A methionine in a loop marks this site on the target, a DUF1579 domain-containing protein from Balneolaceae. The starting design, a helical minibinder of 83 residues, lies across that methionine and the neighboring strands and loops. Every structure and every effect on binding described here comes from prediction, not measurement.

Target: MRKIIVTLIILISTVYMNHDVTAQKNLSQHFIGSWQGTGNLMGSEATFDMRWEKELGGQFLKLTFQNSRTPENSSPVTFNAIAMYRPGEKGWTGTWFDVRGISFPLKGQVEGNTLSVDWGRSDTEQGRTVYALQNDGSMIVTDFIQQQGIYTQFAKATYNKK

Starting design: MEEEAQREIAMLFTISQIASEAMLEIDEEAREELRRLIRKFFMGEVSFEESVEEIYEFAKRYGGEGFKELRELLERERRRLRR

Substitutions are always in the binder, and each variant is compared with the current lead, initially the starting design.

What do S16Q, R35E and R39K do together? S16 grazes target R100, while in the second helix R35 and R39 hydrogen-bond to the backbones of target R100 and D123, respectively.

Result: Computed binding goes down sharply, and the variant cannot be placed reliably. Losing both arginines' hydrogen bonds may be responsible, but there is no trustworthy structure to check.

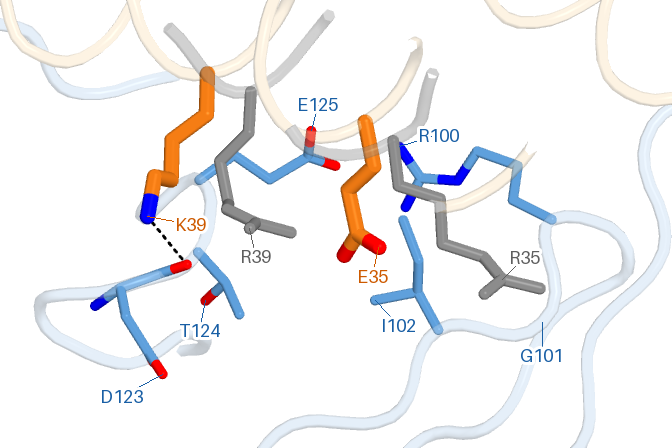
R39K and R35E near target R100 and D123, with old side chains gray, new ones orange and target residues blue. The close-ups each come from a single predicted structure, whose polar contacts are dashed; the description keeps to bonds found in a majority of the models.

How does R35K with F42Y compare? R35 bonds to the target's R100 backbone, and binder F42 rests against target E125 and I145.

Result: The variant ranks lower, and its position on the target is uncertain. Both changes are conservative, yet lysine has fewer hydrogen-bond donors, and tyrosine's hydroxyl may fit poorly here.

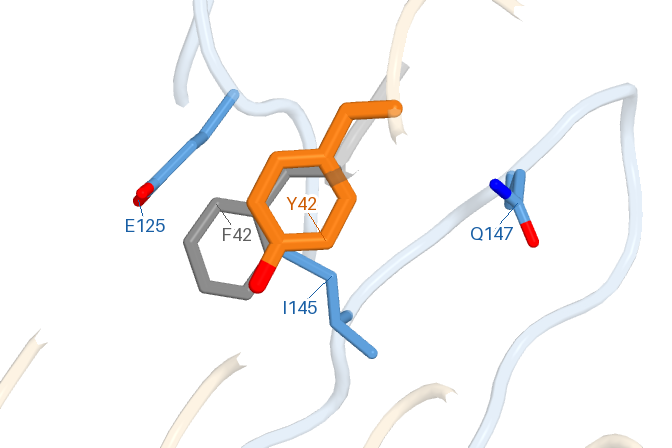
F42Y beside target E125, I145 and Q147.

What follows from I9G, T14I and Q17M in the first helix? I9 packs against target I145 and T152, while T14 and Q17 both hydrogen-bond to target R69.

Result: The combination is computed to be unfavorable, and no dependable pose emerges. Glycine offers no side chain for packing and R69 loses its polar partners, either of which could matter.

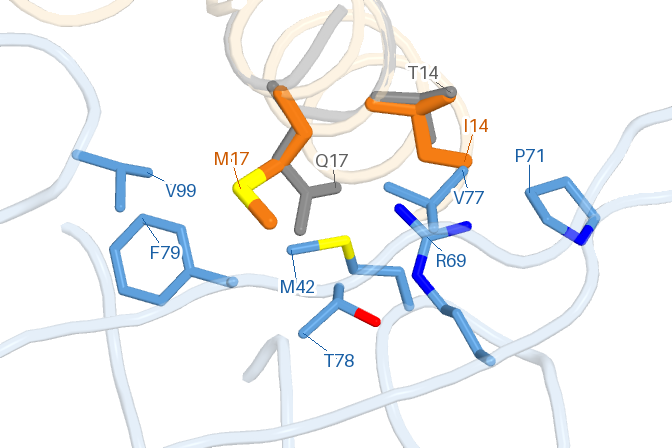
Q17M and T14I near target R69, V77 and F79, with the variant laid onto the earlier design's pose.

What about Q6S with F41K? Q6 hydrogen-bonds to the backbone of target Q153, and the backbone of F41 bonds to target Q147.

Result: This variant is far inferior by the score, with no convincing placement. Serine may be too short to reach Q153, and lysine might disturb the helix end that presents the backbone to Q147.

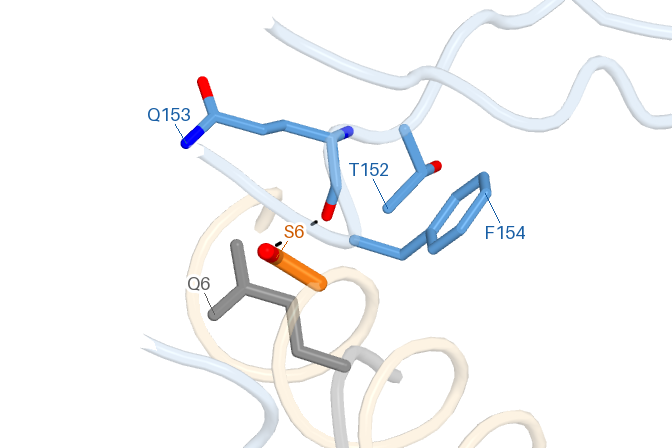
Q6S beside target T152, Q153 and F154.

How do R39N and M43R fare? R39 bonds to the target's D123 backbone and leans on its T124, and binder M43 packs against both residues.

Result: The modelled interface improves greatly, making this the current lead. N39 keeps the backbone bond, while R43 only brushes target S122, Q147 and Q148. Binder Q6, R7 and A10 gain packing on target F154, M42 and L41, respectively, and R35 loses its bond to target R100. The shorter asparagine may let the binder settle differently, though neither substitution is tested alone.

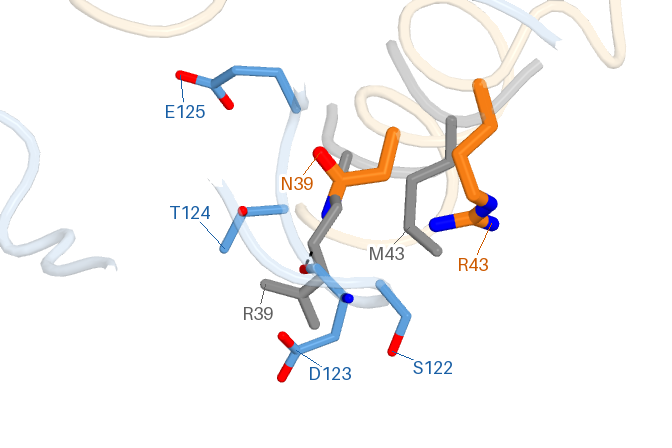
M43R and R39N beside the target loop from S122 to E125.

What happens with F13L, F41Y and R80G? F13 now sits among target R100, E125, I145 and F154, the F41 backbone bonds to target Q147, and R80 skims target E72.

Result: The variant ranks much lower, and the binder shifts. L13 touches target M42, I145 and F154 but not R100 or E125. Y41 keeps its bond, and G80 has no lasting contact. Leucine may fill the space less well than an aromatic ring.

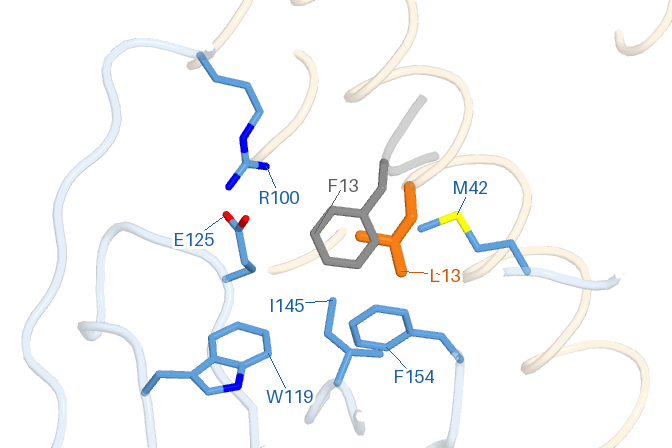
F13L among target M42, R100, E125, I145 and F154.

What is the effect of Q17E with S20A? Q17 hydrogen-bonds to target R69 and the T78 backbone and packs on target F79 and V99. S20 lies against target R100.

Result: Computed binding drops steeply. E17 forms a salt bridge with R69 but loses the T78 bond, while A20 still touches R100. A charged glutamate cannot donate a hydrogen bond as glutamine can, which may outweigh the new ion pair.

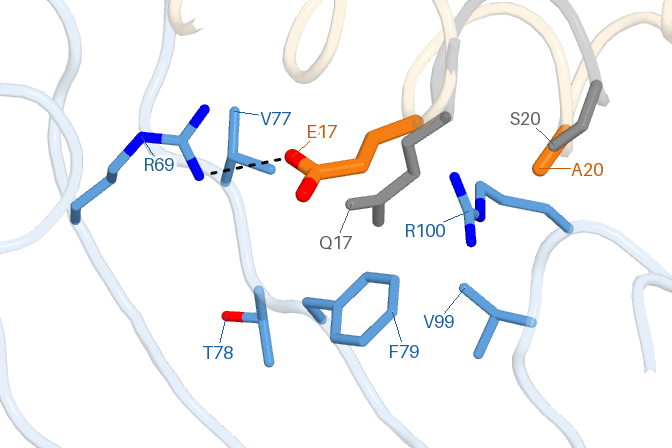
Q17E and S20A near target R69, T78, F79 and R100.

Where do F13R, Q17A and S20N lead? F13 and S20 both touch target R100, and Q17 bonds to target R69 and T78.

Result: The modelled interface deteriorates badly, leaving no reliable pose. Arginine would bring a positive charge near the target's R100, and alanine cannot make glutamine's side-chain bonds, so several causes are plausible.

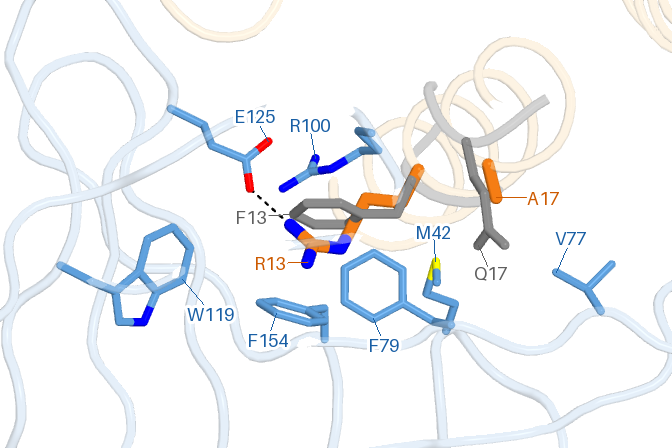
F13R and Q17A near target F79, R100, E125 and F154.

How does the binder's loop respond to G44T and E45Y? G44 lightly touches target Q147 and Q148, and E45 just reaches Q148.

Result: The pair is computed to be strongly unfavorable. T44 packs on Q147 and bonds to Q148, while Y45 finds no steady partner. The binder moves, and its first helix loses contacts with target F154, perhaps a greater cost than the local gain.

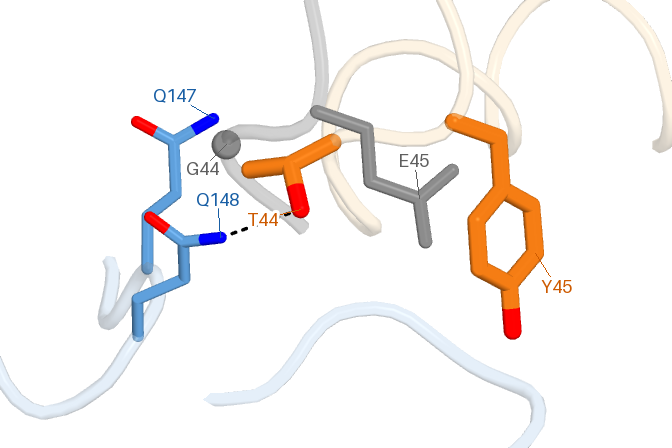
G44T and E45Y beside target Q147 and Q148.

What comes of F13I, Q17V and S20R? The original residues cover the target from I145 and F154 across R100 to R69 and T78.

Result: The variant falls far lower in rank and has no well-defined placement. Isoleucine and valine cannot reproduce the ring or the amide, and the added arginine might repel target R100.

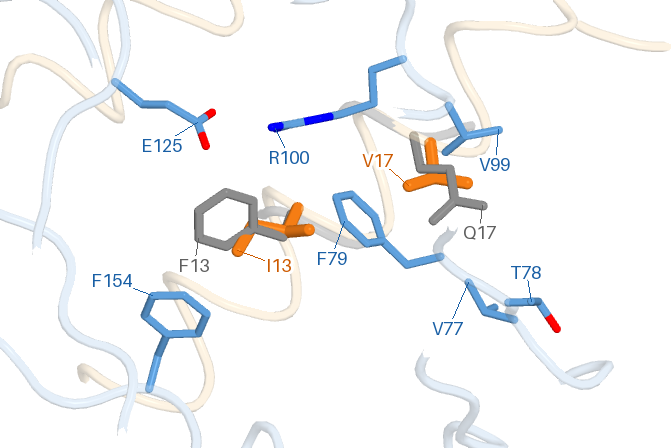
Q17V and F13I near target T78, F79, R100 and F154.

How does R7Q with A10L perform? R7 packs on target M42 and forms a salt bridge with target E72, while A10 nestles against target L41 and M42.

Result: By the score, it is greatly inferior. The binder adopts a different pose, with Q7 lacking a stable contact and L10 lying on target T152 and F154. Leucine may be too bulky for alanine's place, although the lost salt bridge could also contribute.

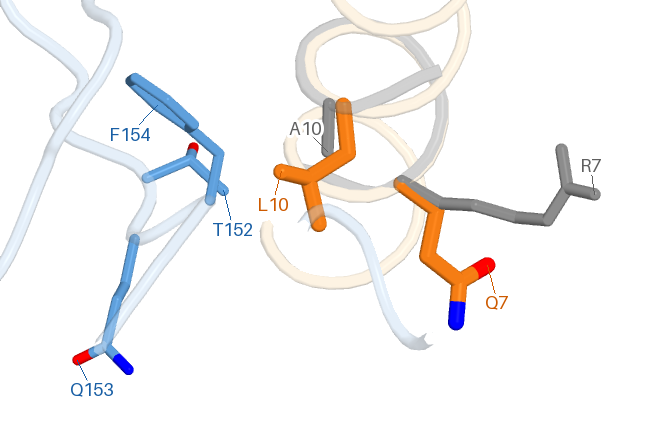
A10L and R7Q near target T152, Q153 and F154, with the old binder laid onto the new pose.

What do R7I, Q17L and E45M change? R7 pairs with target E72, Q17 bonds to target R69 and T78, and E45 grazes target Q148.

Result: Computed binding goes down. I7 and M45 make no persistent contact, and L17 packs on target V77, F79 and R100 without hydrogen bonds. Nonpolar packing apparently does not make up for the lost polar interactions.

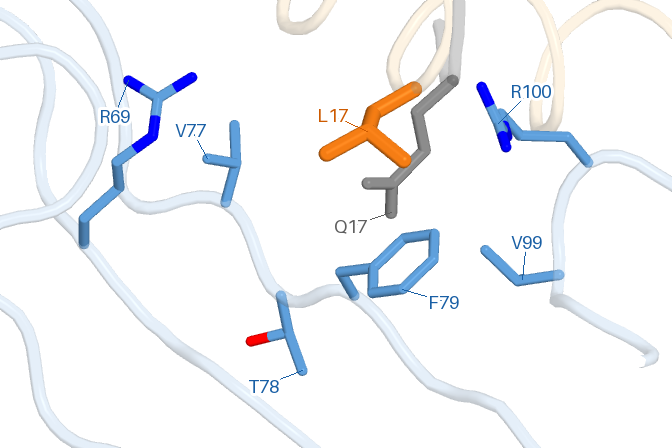
Q17L among target R69, V77, F79 and R100.

What is the outcome of E2S, I9L and M23E? I9 packs on target I145, T152 and F154, whereas E2 and binder M23 have no regular partners.

Result: The variant is superior by the score and becomes the current lead. L9 trades T152 for target M42, keeping I145 and F154. Binder Q6 also reaches M42, and the A10 backbone bonds to target R69. Leucine's shape may suit this hydrophobic patch, though S2 and E23, still out of contact, could help indirectly.

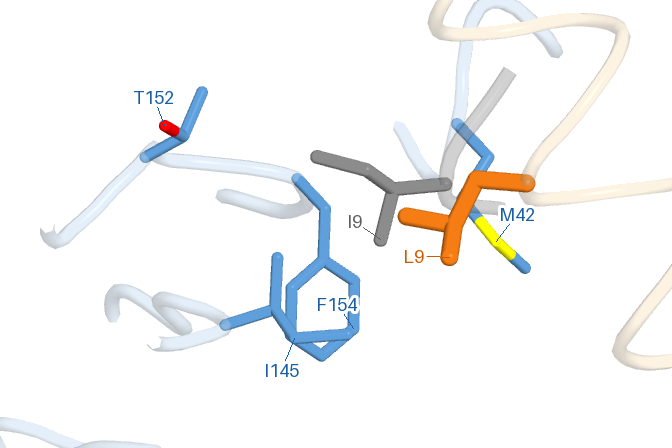
I9L among target M42, I145, T152 and F154.

How do L12A, F13Y and I18V compare? In the current lead F13 rests on target M42, while L12 and I18 make no steady contact with the target.

Result: This variant ranks higher and takes over as the current lead. Y13 still rests on M42, A12 and V18 remain out of contact, and the binder's G44 backbone gains a bond to target Q148. These contacts do little to explain which substitution helps.

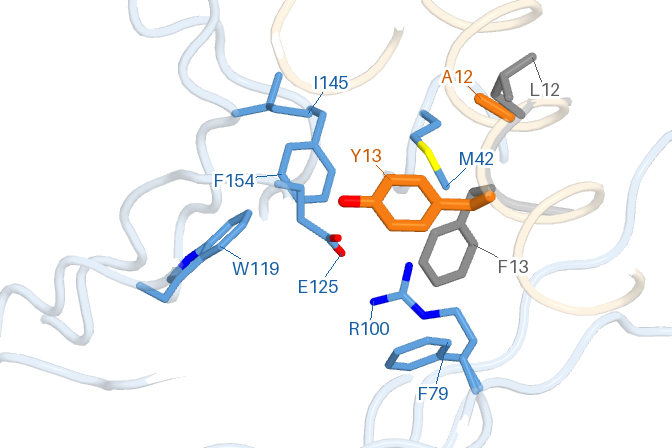
F13Y and L12A near target M42, R100, E125 and F154.

What happens with A10N, R35E and G44P? A10 packs on target M42 and bonds through its backbone to target R69. R35 skims target R100 and G101, and the G44 backbone bonds to target Q148.

Result: The modelled interface deteriorates markedly. N10 touches target M42, R69 and P71 and bonds to R69, but E35 loses contact. The backbone bonds from binder positions 41 and 44 to target Q147 and Q148 disappear, possibly because proline constrains the loop and lacks an amide hydrogen.

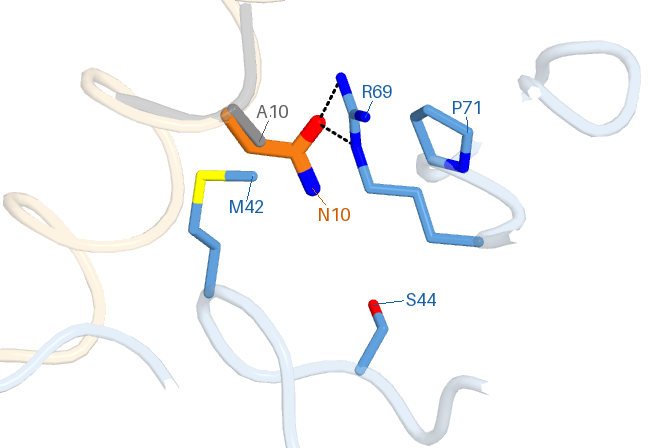
A10N beside target M42, R69 and P71.

What about Q6N, F42I and R43Q? Q6 lies on target M42 and G43, binder F42 packs on target E125 and I145, and R43 bonds to the target's S122 backbone.

Result: Computed binding goes down substantially. N6 keeps only M42, and Q43 bonds to the backbones of target S122 and T124. Both I42 and binder L9 lose touch with target I145, suggesting that the phenylalanine ring supports packing there.

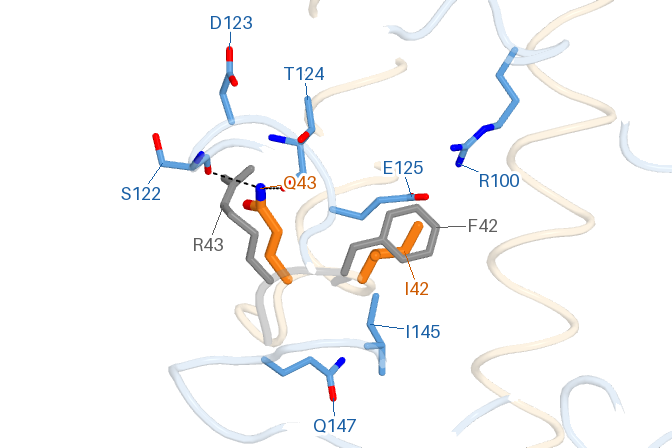
R43Q and F42I near target S122, T124, E125 and I145.

How do T14S, G44F and E45Q fare? T14 hydrogen-bonds to target R69, G44 bonds through its backbone to target Q148, and E45 brushes the same residue.

Result: The rank is about the same, and the current lead stays. S14 preserves the R69 bond, Q45 has no steady partner, and F44 packs on target I145 and Q147. That packing may offset the loss of the binder's backbone bonds to Q147 and Q148.

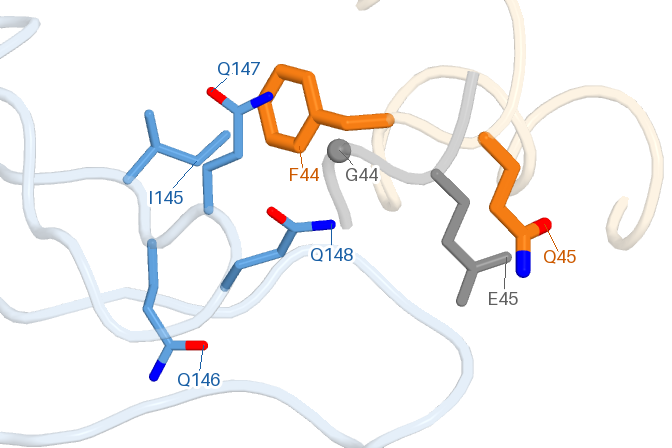
G44F and E45Q beside target I145, Q147 and Q148.

What do Q6R, R35Q and F41Y bring? Q6 touches target M42 and G43, R35 grazes target R100 and G101, and the F41 backbone bonds to target Q147.

Result: Computed binding is essentially unchanged, so these substitutions are not kept. R6 retains M42, Q35 skims target I102, and Y41 keeps its bond. Binder Y13 gains a hydrogen bond to target E125 while G44 loses its bond to target Q148, perhaps an even exchange.

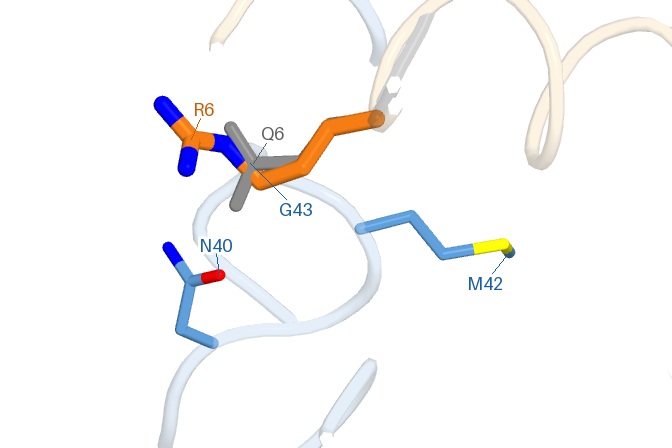
Q6R beside target N40, M42 and G43.

The best design overall carries R39N, M43R, E2S, I9L, M23E, L12A, F13Y and I18V. It ranks far higher than the start, and its interface is predicted with confidence.

Final design: MSEEAQRELAMAYTISQVASEAELEIDEEAREELRRLINKFFRGEVSFEESVEEIYEFAKRYGGEGFKELRELLERERRRLRR

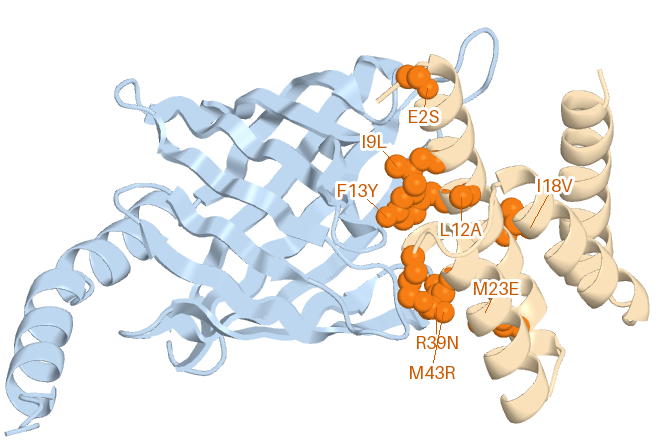
The final complex, with the target pale blue, the binder pale orange and side chains that differ from the start shown as orange spheres.

What does this target want from a binder? Because substitutions come in groups, individual preferences are inferences. The predictions favor a first helix that covers target M42, with leucine at binder position 9 also reaching target I145 and F154, a small alanine at 10, and an aromatic ring at 13. Alongside, they favor a hydroxyl at 14 for target R69, glutamine at 17 for the target's T78 backbone, and serines at 16 and 20 beside target R100.

In the second helix, they favor asparagine at 39 and arginine at 43 for the backbones of target D123 and S122, and phenylalanine at 42 against target E125 and I145. The binder's backbone at 41, 42 and 44 holds target Q147 and Q148.

The predictions argue against bulk at binder position 10, nonaromatic residues at 13, a charged or nonpolar residue at 17, glutamate at 35, and proline or threonine at 44. A new salt bridge or hydrogen bond does not ensure better computed binding when existing contacts are lost with it.